# Mutations in a minibinder against an alphaproteobacterial oxidoreductase

Target, an oxidoreductase from Alphaproteobacteria: MKATTVLMAGLLASAFATSALAQSATGGTGGSAAVGGTSASTLGVGATSQGSSALGVGGSAAGGAHQNVNSNVSNGGASGNLNGHAKAQANEGGTFSKSMTHTKVHKGEVSSRTKTMAHEPGGPPIKSTTGVSTGQ

Starting binder: DRIERGRVGNYPYIMEIDDLSDDLLRARVIIDIRGRPVLMDMVVPKPVSEILIRFNIRQHVRDHLRALQQ

Co-folded model of the target and the binder:
Amino acid sequence: MKATTVLMAGLLASAFATSALAQSATGGTGGSAAVGGTSASTLGVGATSQGSSALGVGGSAAGGAHQNVNSNVSNGGASGNLNGHAKAQANEGGTFSKSMTHTKVHKGEVSSRTKTMAHEPGGPPIKSTTGVSTGQ
Amino acid sequence: DRIERGRVGNYPYIMEIDDLSDDLLRARVIIDIRGRPVLMDMVVPKPVSEILIRFNIRQHVRDHLRALQQ
């Protein structure tokens, strides 16, 4: 196996969270996966301050024969609540890299989780999950 | 709705920006990395959209360069 096999699932995940007593919070997660010439990354960040909220998500994909990226932010049912998700995937034959991020702002708190997956045929997928919540 | 062109380092990109609402923009990007496309899709708050878009473009290019050069 070549050196790329040792790095076949180049998984990077990051998380941060900041809580404030005055109804403000910021947090987010992100990650990337790469294997066999495919790569996928996602990121989500949410913030709230004194009843105002903002949320951004994004993803990217590269390599392989097929790439798919999708990002969306939607209302979370009540004022100041937001939900966001981003999904990215790149495929080459049976090989793929995938990342998914969900981030939400809910009642003055921010939470985010990122899952990544990298897979080559002949073995199990290599996975990562990271999460953060400002209310903890 | 508009089209913007830019570069990250030596890698040109084309970006399409759509208004989704009073508060949100969608940015779809195609970046050319040595003849290979990198696709991006972002939904960001308008007040900080330029900062978030530029940061995401830079981070994703860096991540994909590392991955594709393995």
């Amino acid at each position: 196996m070549k050196a790329t096999t040792v790095l076949m699932a180049g998984l990077l995940a990051s998380a941060f969270a900041t809580s404030a007593l005055a109804q403000s919070a910021t947090g987010g997660t992100g990650g990337s996966a790469a294997v066999g010439g495919t790569s996928a990354s996602t990121l989500g960040v949410g913030a709230t301050s004194q009843g105002s909220s903002a949320l951004g998500v994004g993803g990217s994909a590269a390599g392989g024969a097929h790439q798919n990226v999708n990002s969306n932010v939607s209302n979370g049912g009540a004022s100041g609540n937001l939900n966001g998700h981003a999904k990215a995937q790149a495929n080459e034959g049976g090989t793929f890299s995938k990342s998914m991020t969900h981030t939400k702002v809910h009642k003055g708190e921010v939470s985010s989780r990122t899952k990544t997956m990298a897979h080559e045929p002949g073995g199990p997928p290599i996975k990562s999950t990271t999460g953060v919540s400002t209310g903890q | 709705d508009r089209i913007e062109r830019g570069r990250v380092g030596n890698y040109p990109y084309i970006m399409e920006i759509d208004d989704l609402s009073d508060d949100l923009l969608r940015a779809r990007v195609i970046i050319d990395i040595r003849g290979r496309p990198v696709l991006m899709d972002m939904v960001v708050p308008k007040p900080v959209s330029e900062i978030l878009i530029r940061f995401n473009i830079r981070q994703h290019v860096r991540d994909h360069l590392r991955a594709l050069q393995q």

All structures and effects described here were predicted by a model, and none was checked at the bench.

## Leucine 39 to arginine

Predicted affinity was much higher with arginine at this position in binder strand 4. Leucine had paired its backbone with target Ala61 and rested against target Gln67. Arginine kept the pairing and hydrogen-bonded to Gln67, while binder Arg36 gained hydrogen bonds to target Gly37 and Ser39. A few packing contacts also came and went, so the benefit could not be pinned on one bond. This mutant became the working design.

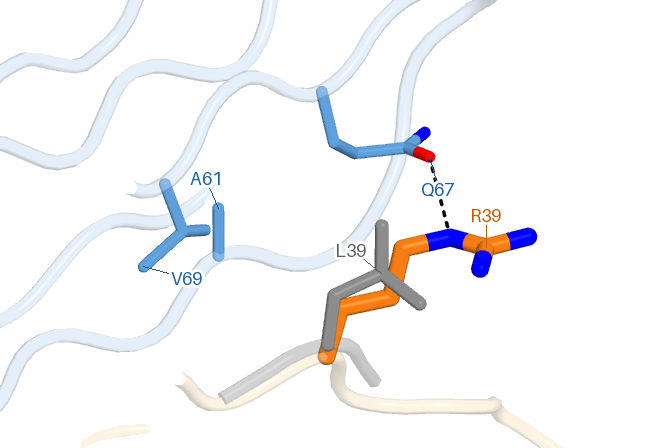
Leucine 39 (gray) to arginine (orange), with target Ala61, Gln67 and Val69 in blue. Here and below, any dashes link polar atoms that lie close in one sampled model; the text counts only contacts that most of the models share.

## Histidine 60 to phenylalanine

The modelled interface improved, and the mutation was kept. From the binder's helix, histidine had hydrogen-bonded to target Ser41 and Ser60 and touched Thr42 and Gly59. Phenylalanine gave up the hydrogen bonds but covered all of these residues, plus target Leu43 and Gly58. Glycines leave the face of a sheet exposed, which probably suited a broad, flat ring.

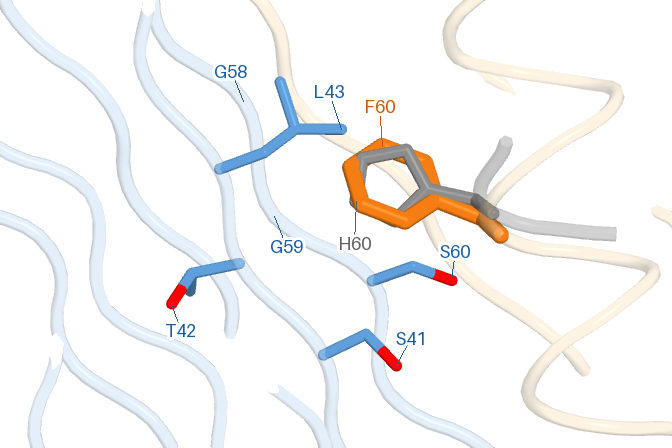
Histidine 60 to phenylalanine, with target Ser41, Thr42, Leu43 and Gly58 to Ser60.

## Valine 43 to phenylalanine

The calculation strongly disfavored this strand 4 mutant, so valine stayed. Both residues paired with the backbone of target Val57 and lay against Ser71 and Val73. The ring also reached target Asn72, but binder Arg26 lost its hydrogen bond to target Ser71, and binder Asp41 lost touch with target Asn70. The extra bulk seemed to crowd its neighbors.

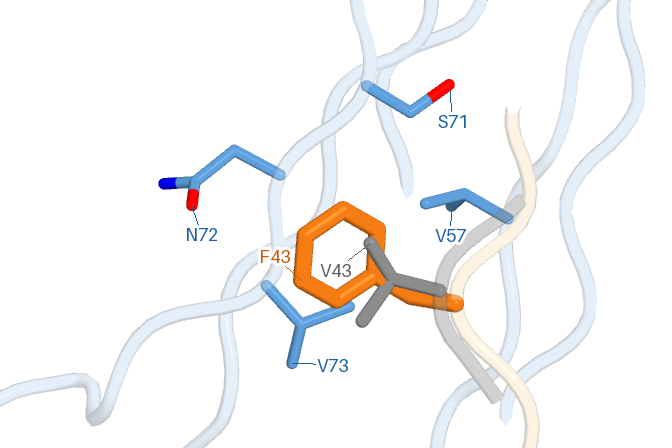
Valine 43 to phenylalanine, with target Val57, Ser71, Asn72 and Val73.

## Arginine 39 to tryptophan

Predicted affinity hardly moved, and arginine was retained. In the working design, arginine by now only packed against target Gln67, with its backbone bonded to target Ser60 and Ala61. Tryptophan did the same, although binder Pro37 lost a backbone bond to target Gly63. A positive charge was apparently dispensable here.

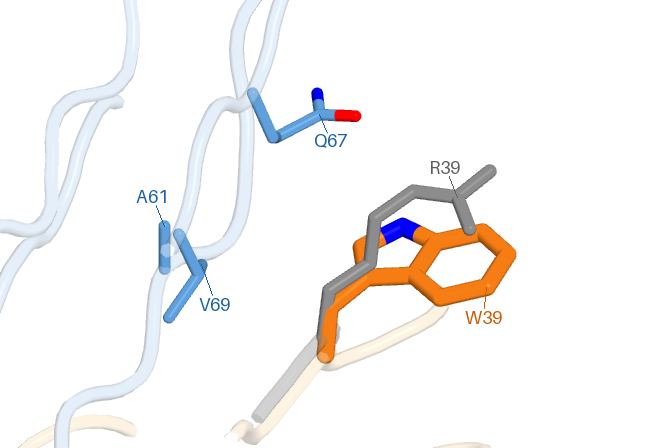
Arginine 39 to tryptophan, with target Ala61, Gln67 and Val69.

## Phenylalanine 55 to isoleucine

The calculation was indifferent to this helix mutation. Neither side chain made lasting contact with the target, so exchanging one hydrophobic group for another had little to affect at the interface. Phenylalanine remained.

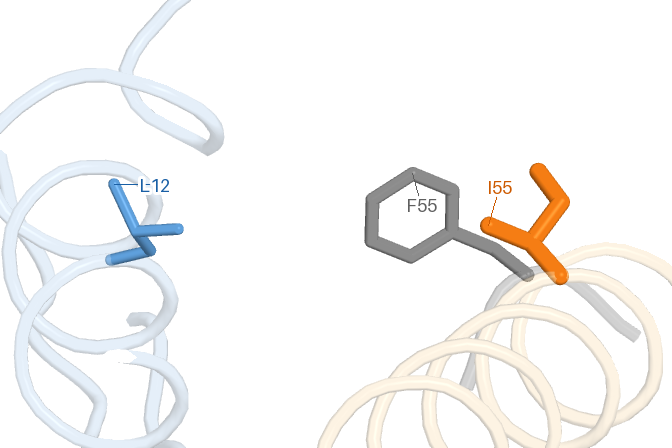
Phenylalanine 55 to isoleucine, with target Leu12.

## Leucine 52 to glutamine

Modelled binding was essentially unchanged. Leucine, in the binder's helix, had no consistent partner on the target, whereas glutamine touched target Phe16. That contact lay outside the main site and brought no evident benefit, and the mutation was dropped.

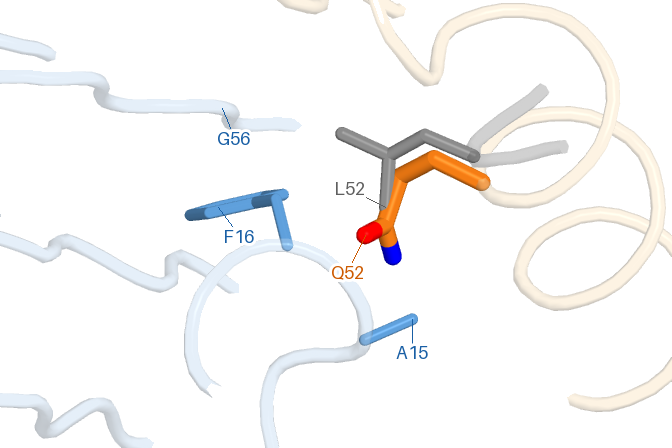
Leucine 52 to glutamine, with target Ala15, Phe16 and Gly56.

## Proline 37 to arginine

This strand 4 mutant was neither favored nor disfavored by the calculation and was set aside. Like proline, arginine formed a backbone hydrogen bond with target Gly63 and leaned on target Gln67. Its long, charged side chain found no additional partner.

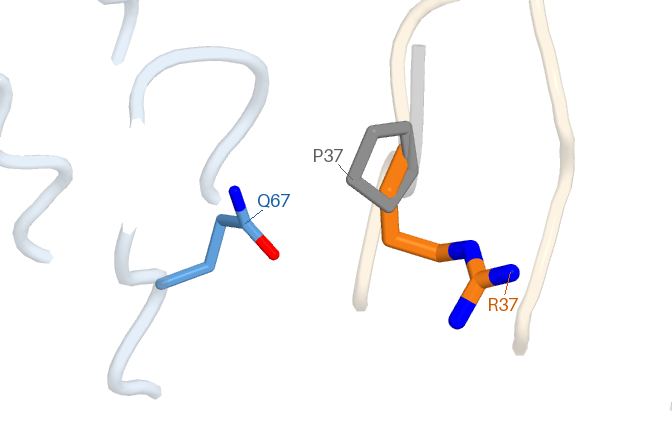
Proline 37 to arginine, with target Gln67.

## Leucine 24 to methionine

Predicted affinity held level, leaving leucine in place. Either residue packed from binder strand 3 against target Val73, as might be expected of similarly sized hydrophobic side chains. Binder Pro45 lost contact with target Ala54 at no apparent cost.

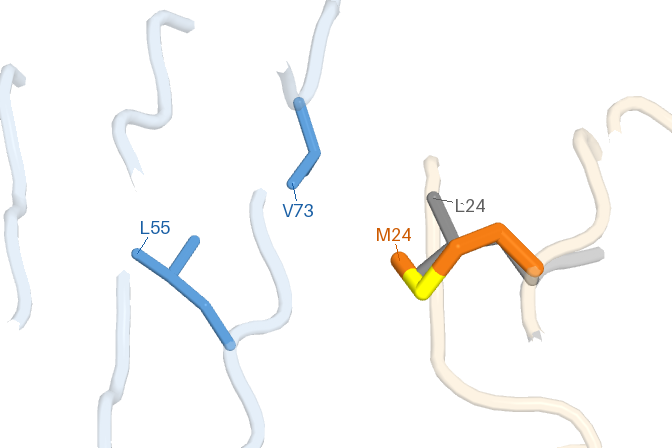
Leucine 24 to methionine, with target Leu55 and Val73.

## Aspartate 63 to lysine

Reversing this charge on the helix made little difference to modelled binding. Aspartate had touched target Ser32 and Ser41 and hydrogen-bonded to the latter, while lysine touched target Thr4 instead. The serine contacts therefore looked replaceable, though the working design kept aspartate.

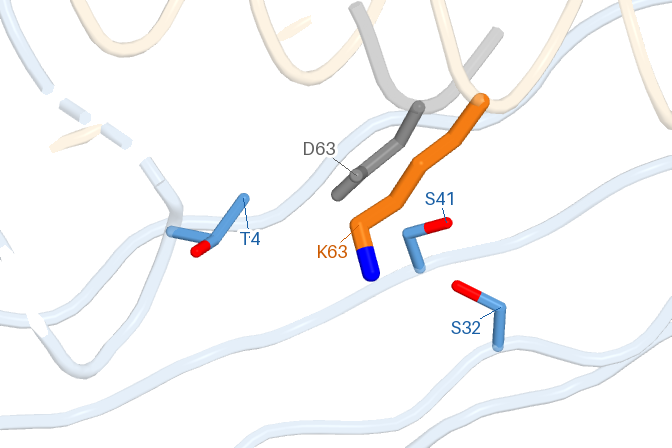
Aspartate 63 to lysine, with target Thr4, Ser32 and Ser41.

## Aspartate 41 to asparagine

The modelled interface neither improved nor deteriorated, and aspartate was kept. It had paired from strand 4 with the backbone of target Gly59, packed along Val69 to Ser71, and hydrogen-bonded to Ser71 through both backbone and side chain. Asparagine preserved the backbone's bonds, packed only on Val69, and turned its side-chain bond to that residue's backbone. A neutral polar group of similar size seemed sufficient.

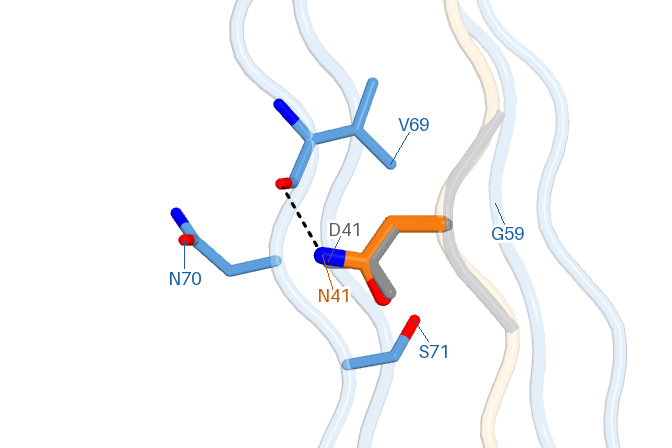
Aspartate 41 to asparagine, with target Gly59, Val69, Asn70 and Ser71.

## Arginine 39 to proline

Proline was predicted to boost binding and entered the working design. It retained arginine's backbone bonds to target Ser60 and Ala61 and its packing on Gln67, while binder Pro37 lost its bond to target Gly63. These contacts did not explain the gain. Proline has no backbone NH but can still accept hydrogen bonds through its carbonyl, and its ring may have held the strand in a suitable shape.

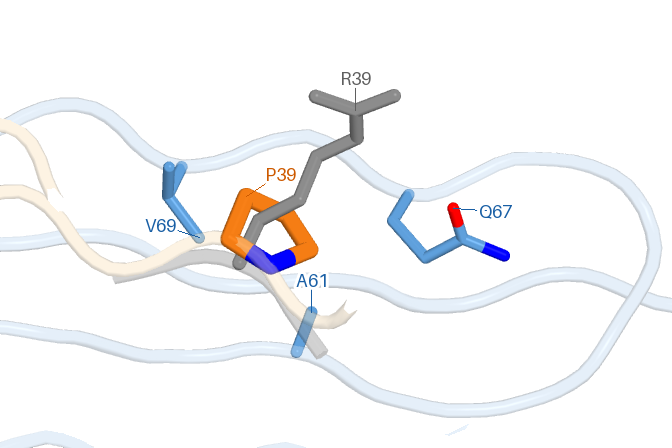
Arginine 39 to proline, with target Ala61, Gln67 and Val69.

## Isoleucine 51 to valine

Shortening this helix side chain left predicted affinity about where it was. Neither isoleucine nor valine engaged the target consistently, so the missing methylene removed nothing from the interface. The mutation was not adopted.

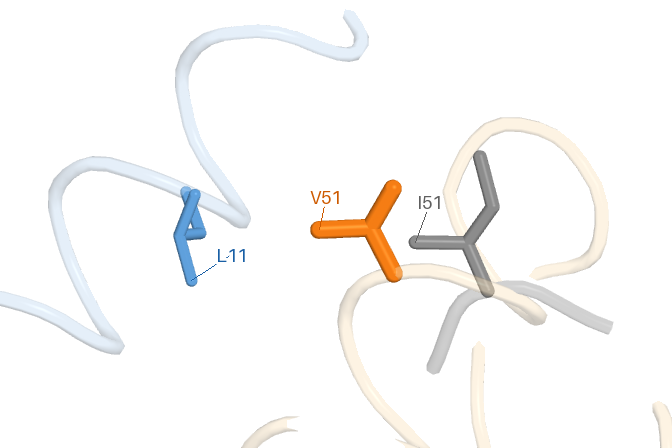
Isoleucine 51 to valine, with target Leu11.

## Aspartate 41 to tyrosine

The modelled interface deteriorated badly, and the mutant was discarded. Tyrosine kept the backbone pairing with target Gly59 but none of aspartate's contacts with Val69, Asn70 or Ser71. The binder shifted on the target, and its Arg26 also let go of target Ser71. Since asparagine had been tolerated, bulk was a likelier cause than loss of charge.

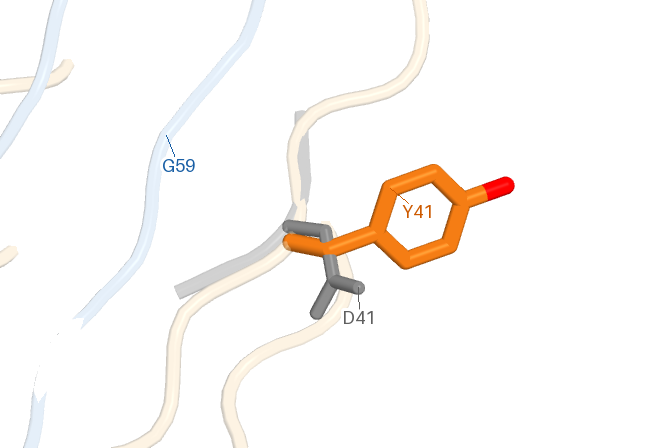
Aspartate 41 to tyrosine, with target Gly59 and the old binder laid onto the new pose.

## Aspartate 41 to serine

With serine, predicted affinity was comparable to that of the working design, which kept aspartate. Serine still paired with target Gly59, touched Val69 and hydrogen-bonded to Ser71, but no longer reached Asn70. Binder Arg26 gained a bond to target Asn72, and binder Met42 gained a backbone bond to target Ser71 while leaving Gly58. This fitted a site that accepted compact polar residues.

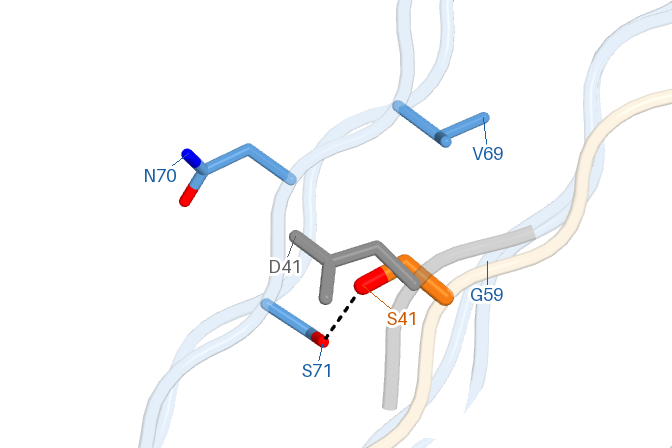
Aspartate 41 to serine, with target Gly59, Val69, Asn70 and Ser71.

## Phenylalanine 60 to threonine

Threonine was predicted to diminish binding sharply and was rejected. Of the whole target patch under the ring, it reached only Ser60, to which it hydrogen-bonded. Binder Pro39 and His64 each lost an interaction with that serine, and binder Asp63 lost packing on target Ser41. Across histidine, phenylalanine and threonine, coverage of this surface appeared to matter more than hydrogen bonding.

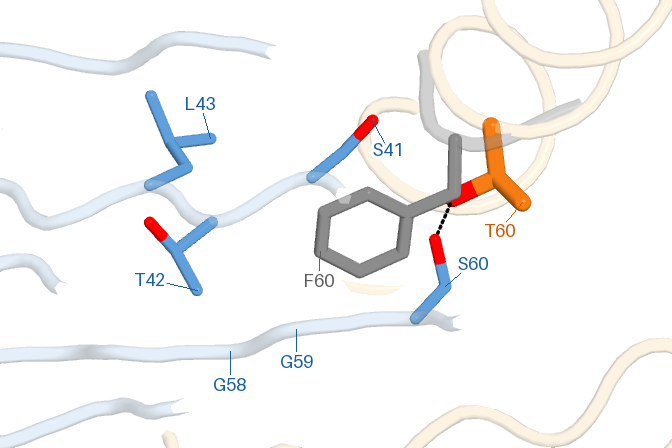
Phenylalanine 60 to threonine, with target Ser41, Thr42, Leu43 and Gly58 to Ser60.

## Leucine 24 to methionine, alongside proline 39

In the proline-containing working design, this mutation again had no clear effect on modelled binding. Methionine took over leucine's contact with target Val73 and nothing else changed, so leucine stayed.

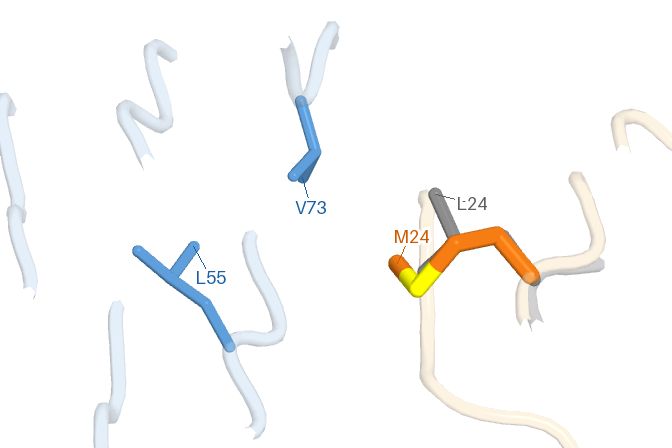
Leucine 24 to methionine, with target Leu55 and Val73.

## Arginine 66 to valine

The calculation showed no real preference between these residues, and arginine was left in the helix. Neither had a stable contact with the target, which probably explained why losing both length and charge mattered so little.

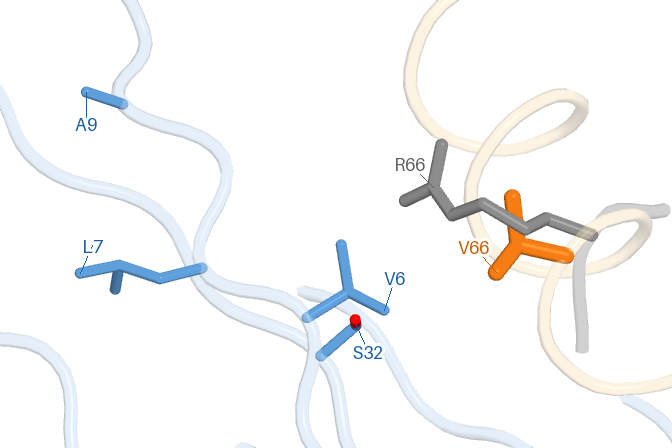
Arginine 66 to valine, with target Val6, Leu7, Ala9 and Ser32.

## Arginine 26 to asparagine

Predicted affinity was far lower, so arginine was retained. It had reached from binder strand 3 to hydrogen-bond with the backbone of target Ser71. Asparagine, probably too short to span the gap, made no lasting target contact. The binder moved, and its Asp41 also lost a bond to the Ser71 backbone, suggesting that Arg26 helped secure this whole corner.

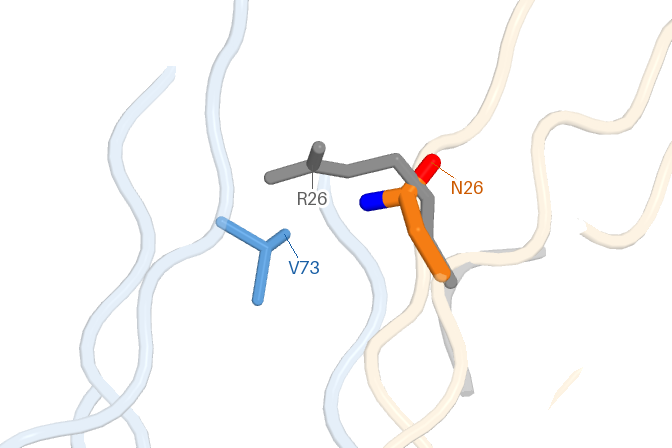
Arginine 26 to asparagine, with target Val73 and the old binder laid onto the new pose.

## The resulting design and what the target prefers

The best design combined leucine 39 to proline, reached by way of arginine, with histidine 60 to phenylalanine. Its interface was modelled with confidence, and its predicted affinity was much higher than that of the starting binder.

Final binder: DRIERGRVGNYPYIMEIDDLSDDLLRARVIIDIRGRPVPMDMVVPKPVSEILIRFNIRQFVRDHLRALQQ

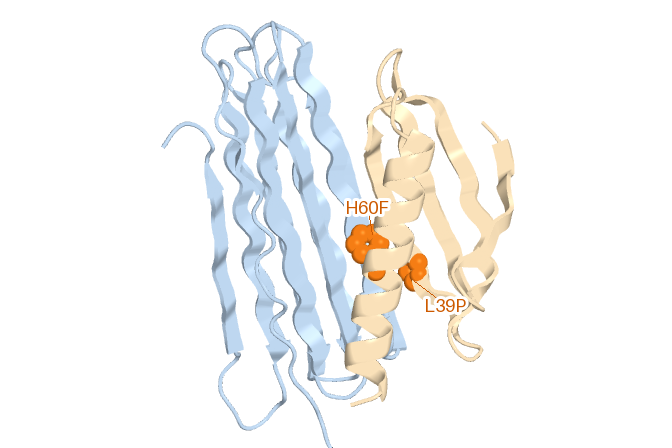
The final complex, with the target in pale blue, the binder in pale orange and the side chains that differ from the start as orange spheres.

The predictions favored a binder strand whose backbone paired with target Ala61, Gly59 and Val57 through positions 39, 41 and 43. Proline did best at 39, with arginine and tryptophan about equal behind it and leucine well behind arginine. Position 41 suited a compact polar residue (aspartate, asparagine or serine), and position 43 preferred valine to phenylalanine. Arginine at 26 supplied the reach to bond with the backbone of target Ser71.

On the helix, the calculations favored a flat, nonpolar ring at 60, covering target Ser41 to Leu43 and Gly58 to Ser60. Binder His64 also bonded to target Ser39 and Ser60 but was never varied. Positions 24, 37, 51, 52, 55, 63 and 66 tolerated the replacements tried without gaining from them.

The predictions argued against aromatic bulk at 41 or 43, a small side chain at 60, and a shorter one at 26. Apart from shrinking residue 60, every large predicted loss came with a broken bond between binder Arg26's position and target Ser71, making that the link to protect.